# Side-chain substitutions in a minibinder against the BAZ1B bromodomain

The target was the bromodomain of tyrosine-protein kinase BAZ1B from *Xenopus laevis*.

Target sequence: RRQNQEFQKCEEILAKLIKYRFSWPFREPFNADEIEDYTKVVTTPMDFQTMQSKCSCGSYQTVQEFLNDLKLVFGNTELYYEAGSSQLSCLEKTEQCARDLLGKH

Starting binder: PPPPRPGESPAEQRERLARRLERSAYFFSLGVRIALRSVRDAADDDDEHHHRQAVRSAPLLILLALLSFAADVPQIPRDLRRVDQ

All structures and binding effects described here were predicted by computation, and none was measured.

## The central face of helix 1

The first mutant changed binder Arg23 to Tyr. The arginine lay against target Lys71, Phe74 and Glu95 and formed salt bridges with Glu78 and Glu95. In the prediction, the variant behaved as a severely compromised binder, leaving the starting design as the incumbent. No reliable pose emerged, perhaps because a rigid, neutral ring could not serve those glutamates.

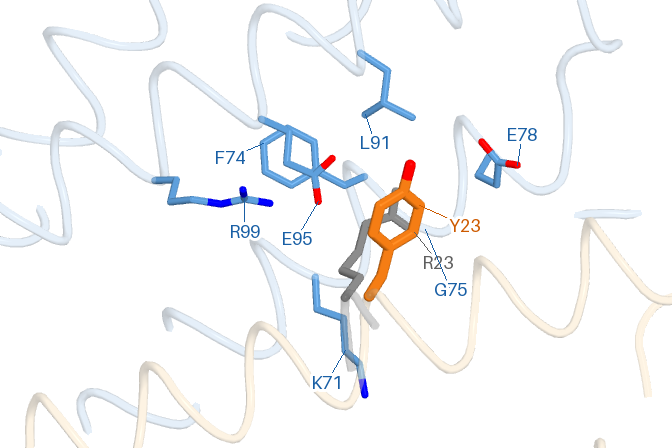
Arg23 to Tyr near target Lys71, Phe74, Glu78 and Glu95, with the old side chain gray, the new orange and target residues blue. Only one of the repeated predictions is pictured each time, with dashes for its possible hydrogen bonds; the text goes by what most predictions agree on, which may be fewer bonds.

Binder Phe27, nestled against target Leu67, Leu70, Lys71 and Phe74, was changed to Met. Predicted affinity stood roughly level with that of the incumbent, which was retained. Methionine reached all those partners except Phe74, suggesting that a flexible hydrophobic chain could stand in for the ring.

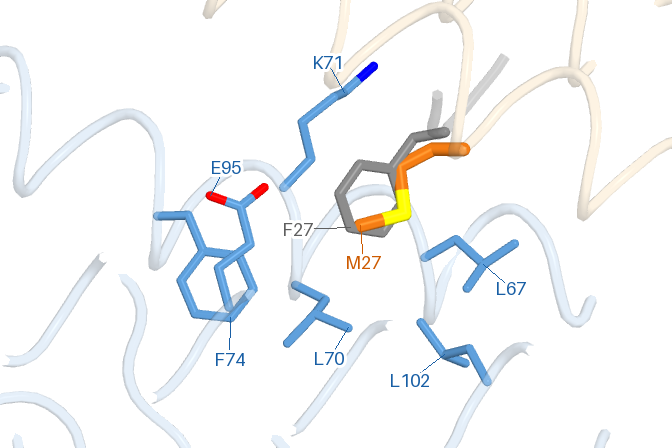
Phe27 to Met among target Leu67, Leu70, Lys71 and Phe74.

The same Phe27 was then changed to His. Computed affinity turned out far lower. The binder could not be placed with confidence, and the smaller, polar ring probably suited this greasy patch poorly.

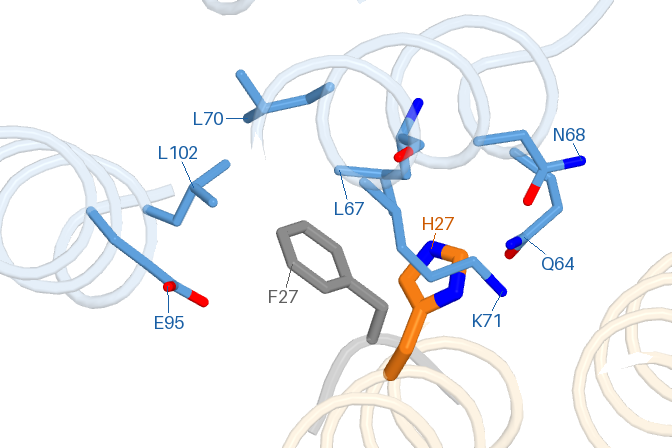
Phe27 to His, superposed on the earlier pose, near target Leu67, Leu70 and Lys71.

## Helix 2 and its far end

Binder Arg78, which had no stable target contact, was changed to Ala. With this substitution, the binder was predicted to bind much as before, and the incumbent stayed. Alanine likewise found no partner, consistent with a position outside the interface.

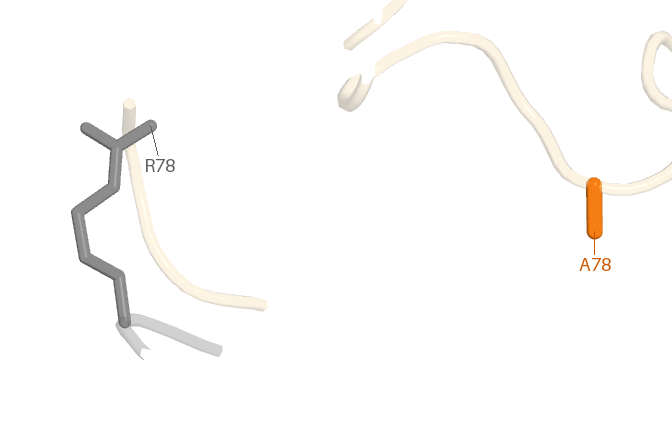
Arg78 to Ala, with the old binder superposed on the new pose and no target residue nearby.

Binder Pro74, also without a lasting contact, was changed to Arg. The model suggested greatly enhanced recognition of the target, and this mutant became the incumbent. Arg74 made no steady contact itself, but binder Arg20 now rested on target Gly75, and binder Arg37 gained a hydrogen bond to target His105. Because proline disrupts helical hydrogen bonding, its removal may have stabilized helix 2.

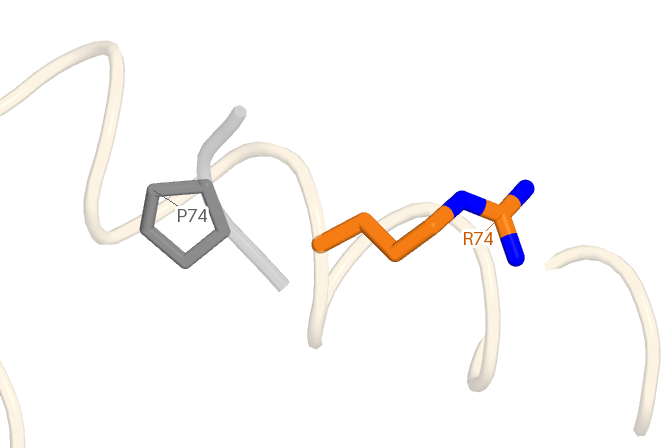
Pro74 to Arg, with the old binder superposed on the new pose and no target residue nearby.

Binder Ser68, hydrogen-bonded to target Asn68 and Lys71, was changed to Val. Introducing valine sharply lowered predicted binding. It merely leaned on target Asn68, which suggested that this polar spot needed a small side chain capable of hydrogen bonding.

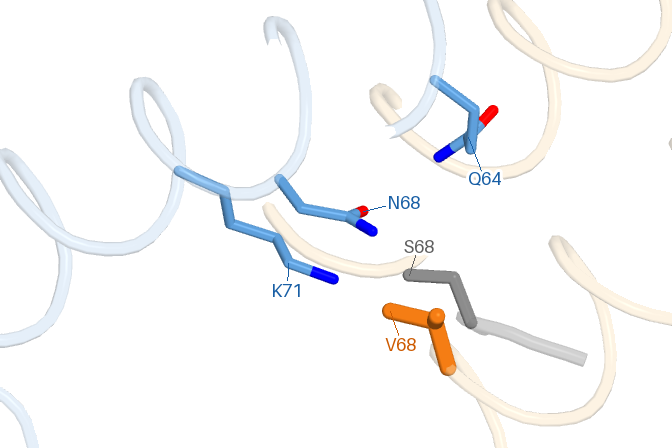
Ser68 to Val beside target Gln64, Asn68 and Lys71.

Binder Asp79, which rested against target Leu79, was changed to Phe. The variant behaved as a weaker binder in the model. The ring found no stable partner, and binder Arg82 and Val83 lost their respective contacts with target Val41 and Leu79. Its bulk may have displaced this end of the helix.

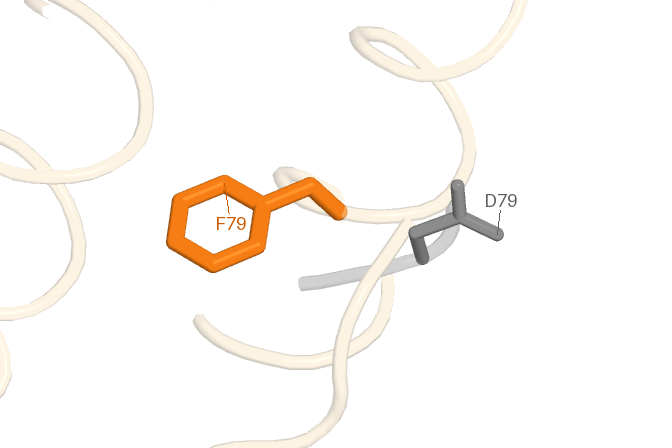
Asp79 to Phe, with the old binder superposed on the new pose and no target residue nearby.

## The hydrophobic patch and its borders

A double mutant changed binder Glu22 to Gln and Arg37 to His. Glu22 had formed a salt bridge with target Arg99, while Arg37 had paired with target Glu6 and hydrogen-bonded to His105. Predicted affinity stood far below that of the incumbent. Gln22 held no steady contact, and His37 only grazed target His105. Lost charge pairing was a likely cause, although the substitutions could not be judged separately.

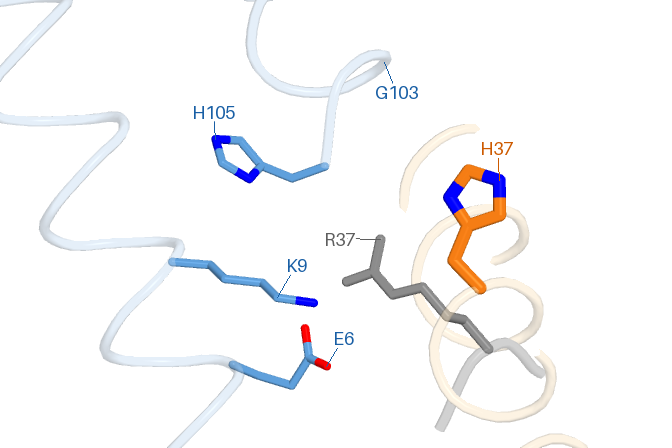
Arg37 to His near target Glu6, Lys9 and His105.

Binder Phe27, still seated on target Leu67, Leu70, Lys71 and Phe74, was changed to Ala. Modelled affinity turned out much lower. The binder adopted a different pose, with Ala27 against target Gln87. Alongside the methionine and histidine results, this implied that the position required both bulk and hydrophobicity.

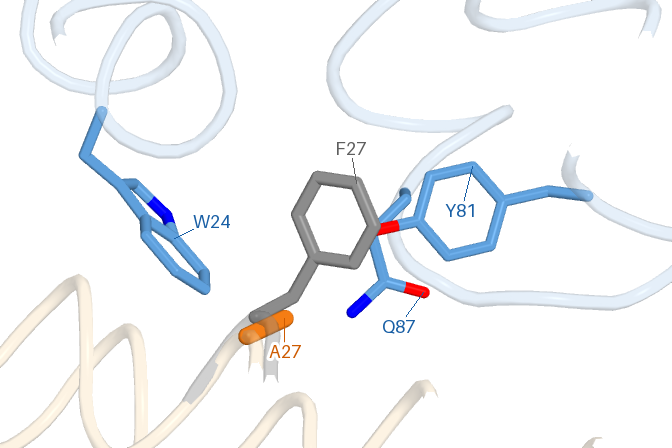
Phe27 to Ala, with the old binder superposed on the new pose, near target Trp24, Tyr81 and Gln87.

Binder Arg20 to Asn was combined with Arg82 to Glu. These arginines had hydrogen-bonded to the target backbone at Gly75 and Val41, respectively. With both substitutions in place, the binder was expected to hold the target more loosely. Asn20 lay against target Glu78, Glu82 had no stable partner, and salt bridges to target Glu6 and Arg2 disappeared elsewhere. The shorter side chains may have lacked reach, but neither could be blamed alone.

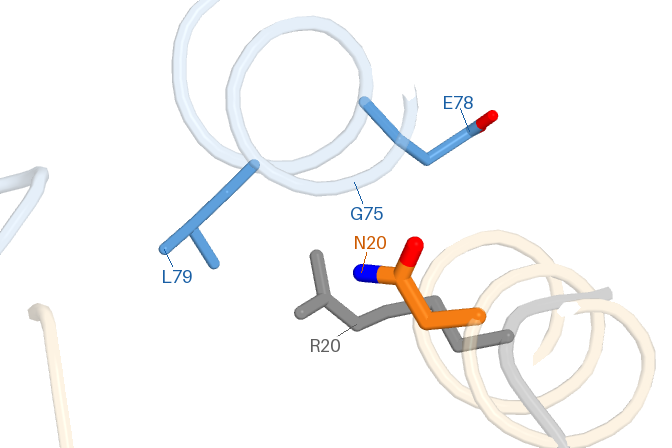
Arg20 to Asn beside target Gly75, Glu78 and Leu79.

Binder Leu64, in contact with target Thr62 and Gln64, was changed to Ser. The model suggested that this hindered recognition. Serine touched only target Gln64, probably offering too little nonpolar surface to replace leucine.

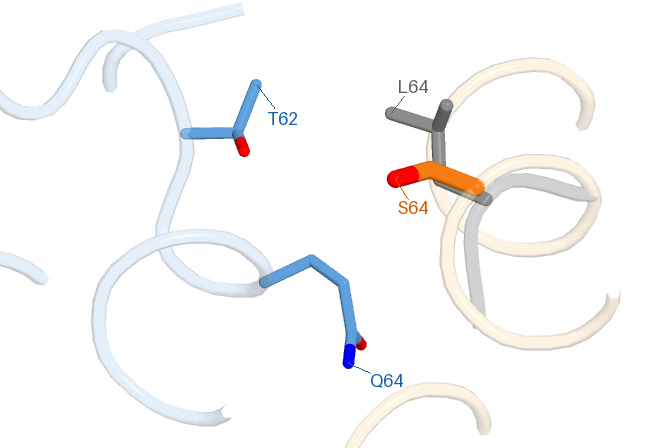
Leu64 to Ser beside target Thr62 and Gln64.

The next mutant paired binder Leu30 to Val with Pro59 to Arg. Leu30 had touched target Leu67 and Leu102, whereas Pro59 had no steady partner. Introducing the pair raised predicted binding, and both were carried into a new incumbent. Val30 kept only target Leu67, but target Leu102 now met binder Phe27 and accepted a backbone hydrogen bond from binder Arg33. Arg59 made no lasting contact. Repacking, removal of a helical proline, or both could have been responsible.

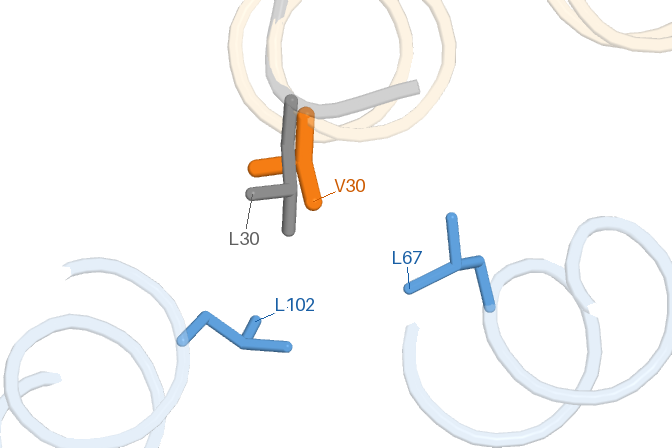
Leu30 to Val beside target Leu67 and Leu102.

## The charged contacts and the periphery

Binder Asp41 to Tyr was tested together with Asp72 to Gln. Asp41 had brushed target Arg2, and Asp72 had formed a salt bridge with target Lys71. The variant behaved as a poorer binder in the prediction. Tyr41 lay against target Arg2, while Gln72 touched target Lys71 and hydrogen-bonded to Asn68. These contacts may not have repaid the lost salt bridge, though neither substitution was isolated.

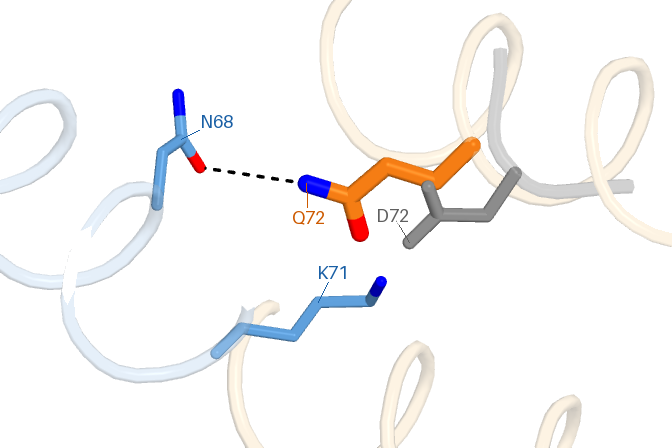
Asp72 to Gln beside target Asn68 and Lys71.

Binder Pro77, which lacked a stable target contact, was changed to Leu. Computed affinity stood above that of the incumbent, which this mutant replaced. Contacts did not explain the gain: leucine found no partner, and binder Arg20 and Asp79 parted from target Gly75 and Leu79, so those interactions appeared dispensable. A more regular helix 2 was again plausible.

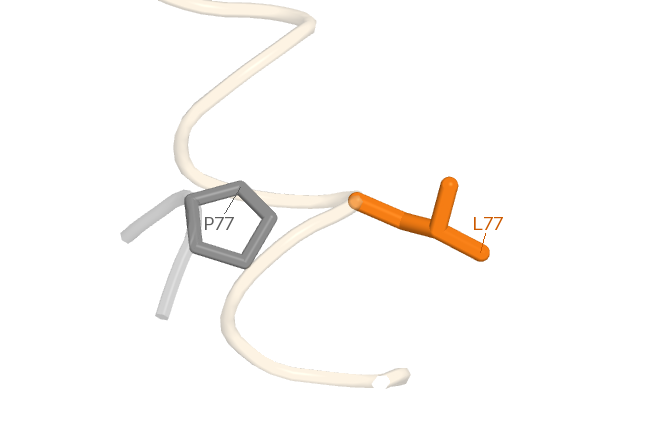
Pro77 to Leu, with the old binder superposed on the new pose and no target residue nearby.

Binder Arg23, still bridging target Glu78 and Glu95, was changed to Leu. Predicted affinity turned out lower. Leucine preserved the packing against target Lys71, Phe74 and Glu95 but could not form salt bridges, suggesting that the charge mattered in its own right.

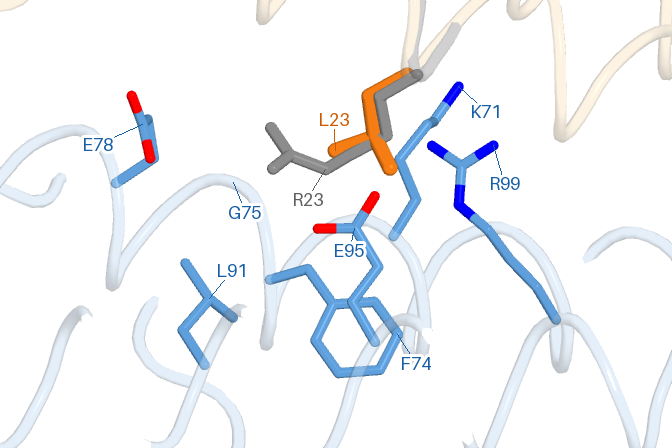
Arg23 to Leu among target Lys71, Phe74, Glu78 and Glu95.

Binder Pro6, a loop residue that skimmed target Glu82, was changed to Ala. With alanine in place, the binder was predicted to bind about as before, and the incumbent was kept. Ala6 made no steady contact, so the original one had probably contributed little.

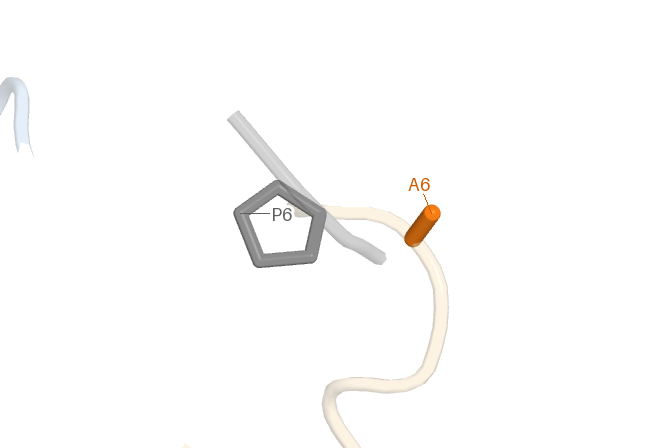
Pro6 to Ala, with the old binder superposed on the new pose and no target residue nearby.

Binder Arg16 to His was combined with Arg23 to Lys. Arg16 had rested on target Glu78, while Arg23 had bridged target Glu78 and Glu95 and covered Lys71 and Phe74. The model suggested severely hindered recognition. His16 still touched target Glu78, and Lys23 kept the salt bridges but no longer lay against target Lys71 or Phe74. Charge alone may therefore have been insufficient at position 23, although a cost from His16 could not be excluded.

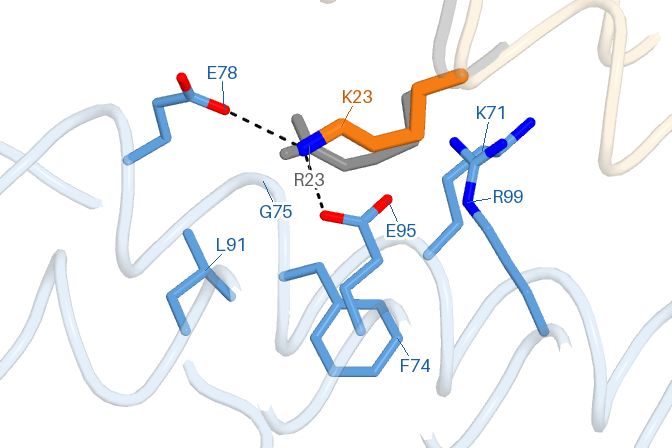
Arg23 to Lys among target Lys71, Phe74, Glu78 and Glu95.

## The interface as a whole

The best design carried Leu30 to Val, Pro59 to Arg, Pro74 to Arg and Pro77 to Leu. It was predicted to bind far better than the starting design, through a confidently modelled interface.

Final binder: PPPPRPGESPAEQRERLARRLERSAYFFSVGVRIALRSVRDAADDDDEHHHRQAVRSARLLILLALLSFAADVRQILRDLRRVDQ

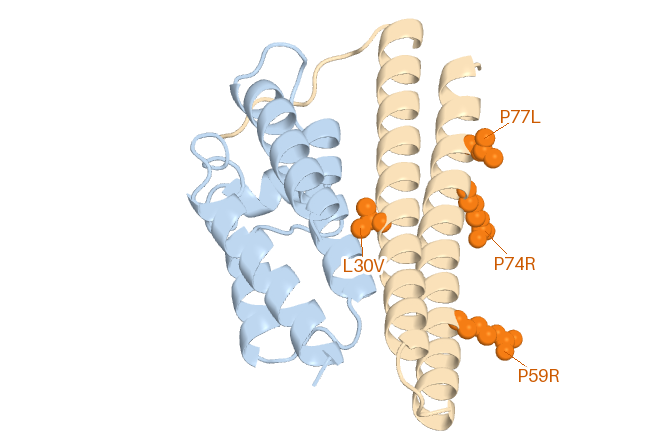
The final complex, with the target pale blue, the binder pale orange and side chains that differ from the start as orange spheres.

The predictions favored a large hydrophobic side chain at binder position 27, either Phe or Met, against target Leu67 and Leu70. At position 23 they favored arginine, which combined packing on target Lys71 and Phe74 with salt bridges to Glu78 and Glu95. On helix 2, they preferred a nonpolar Leu64 and a hydrogen-bonding Ser68. Double mutants gave less direct support for keeping binder Glu22 opposite target Arg99, binder Asp72 opposite target Lys71, and binder Arg37 near target His105, and indicated that valine was acceptable at position 30.

The predictions disfavored small or polar residues at binder position 27, Tyr or Leu at 23, Ser at 64, Val at 68 and Phe at 79. They also disfavored prolines within helix 2, even away from the target: every substitution set carried forward removed one, whereas replacing a loop proline made little difference.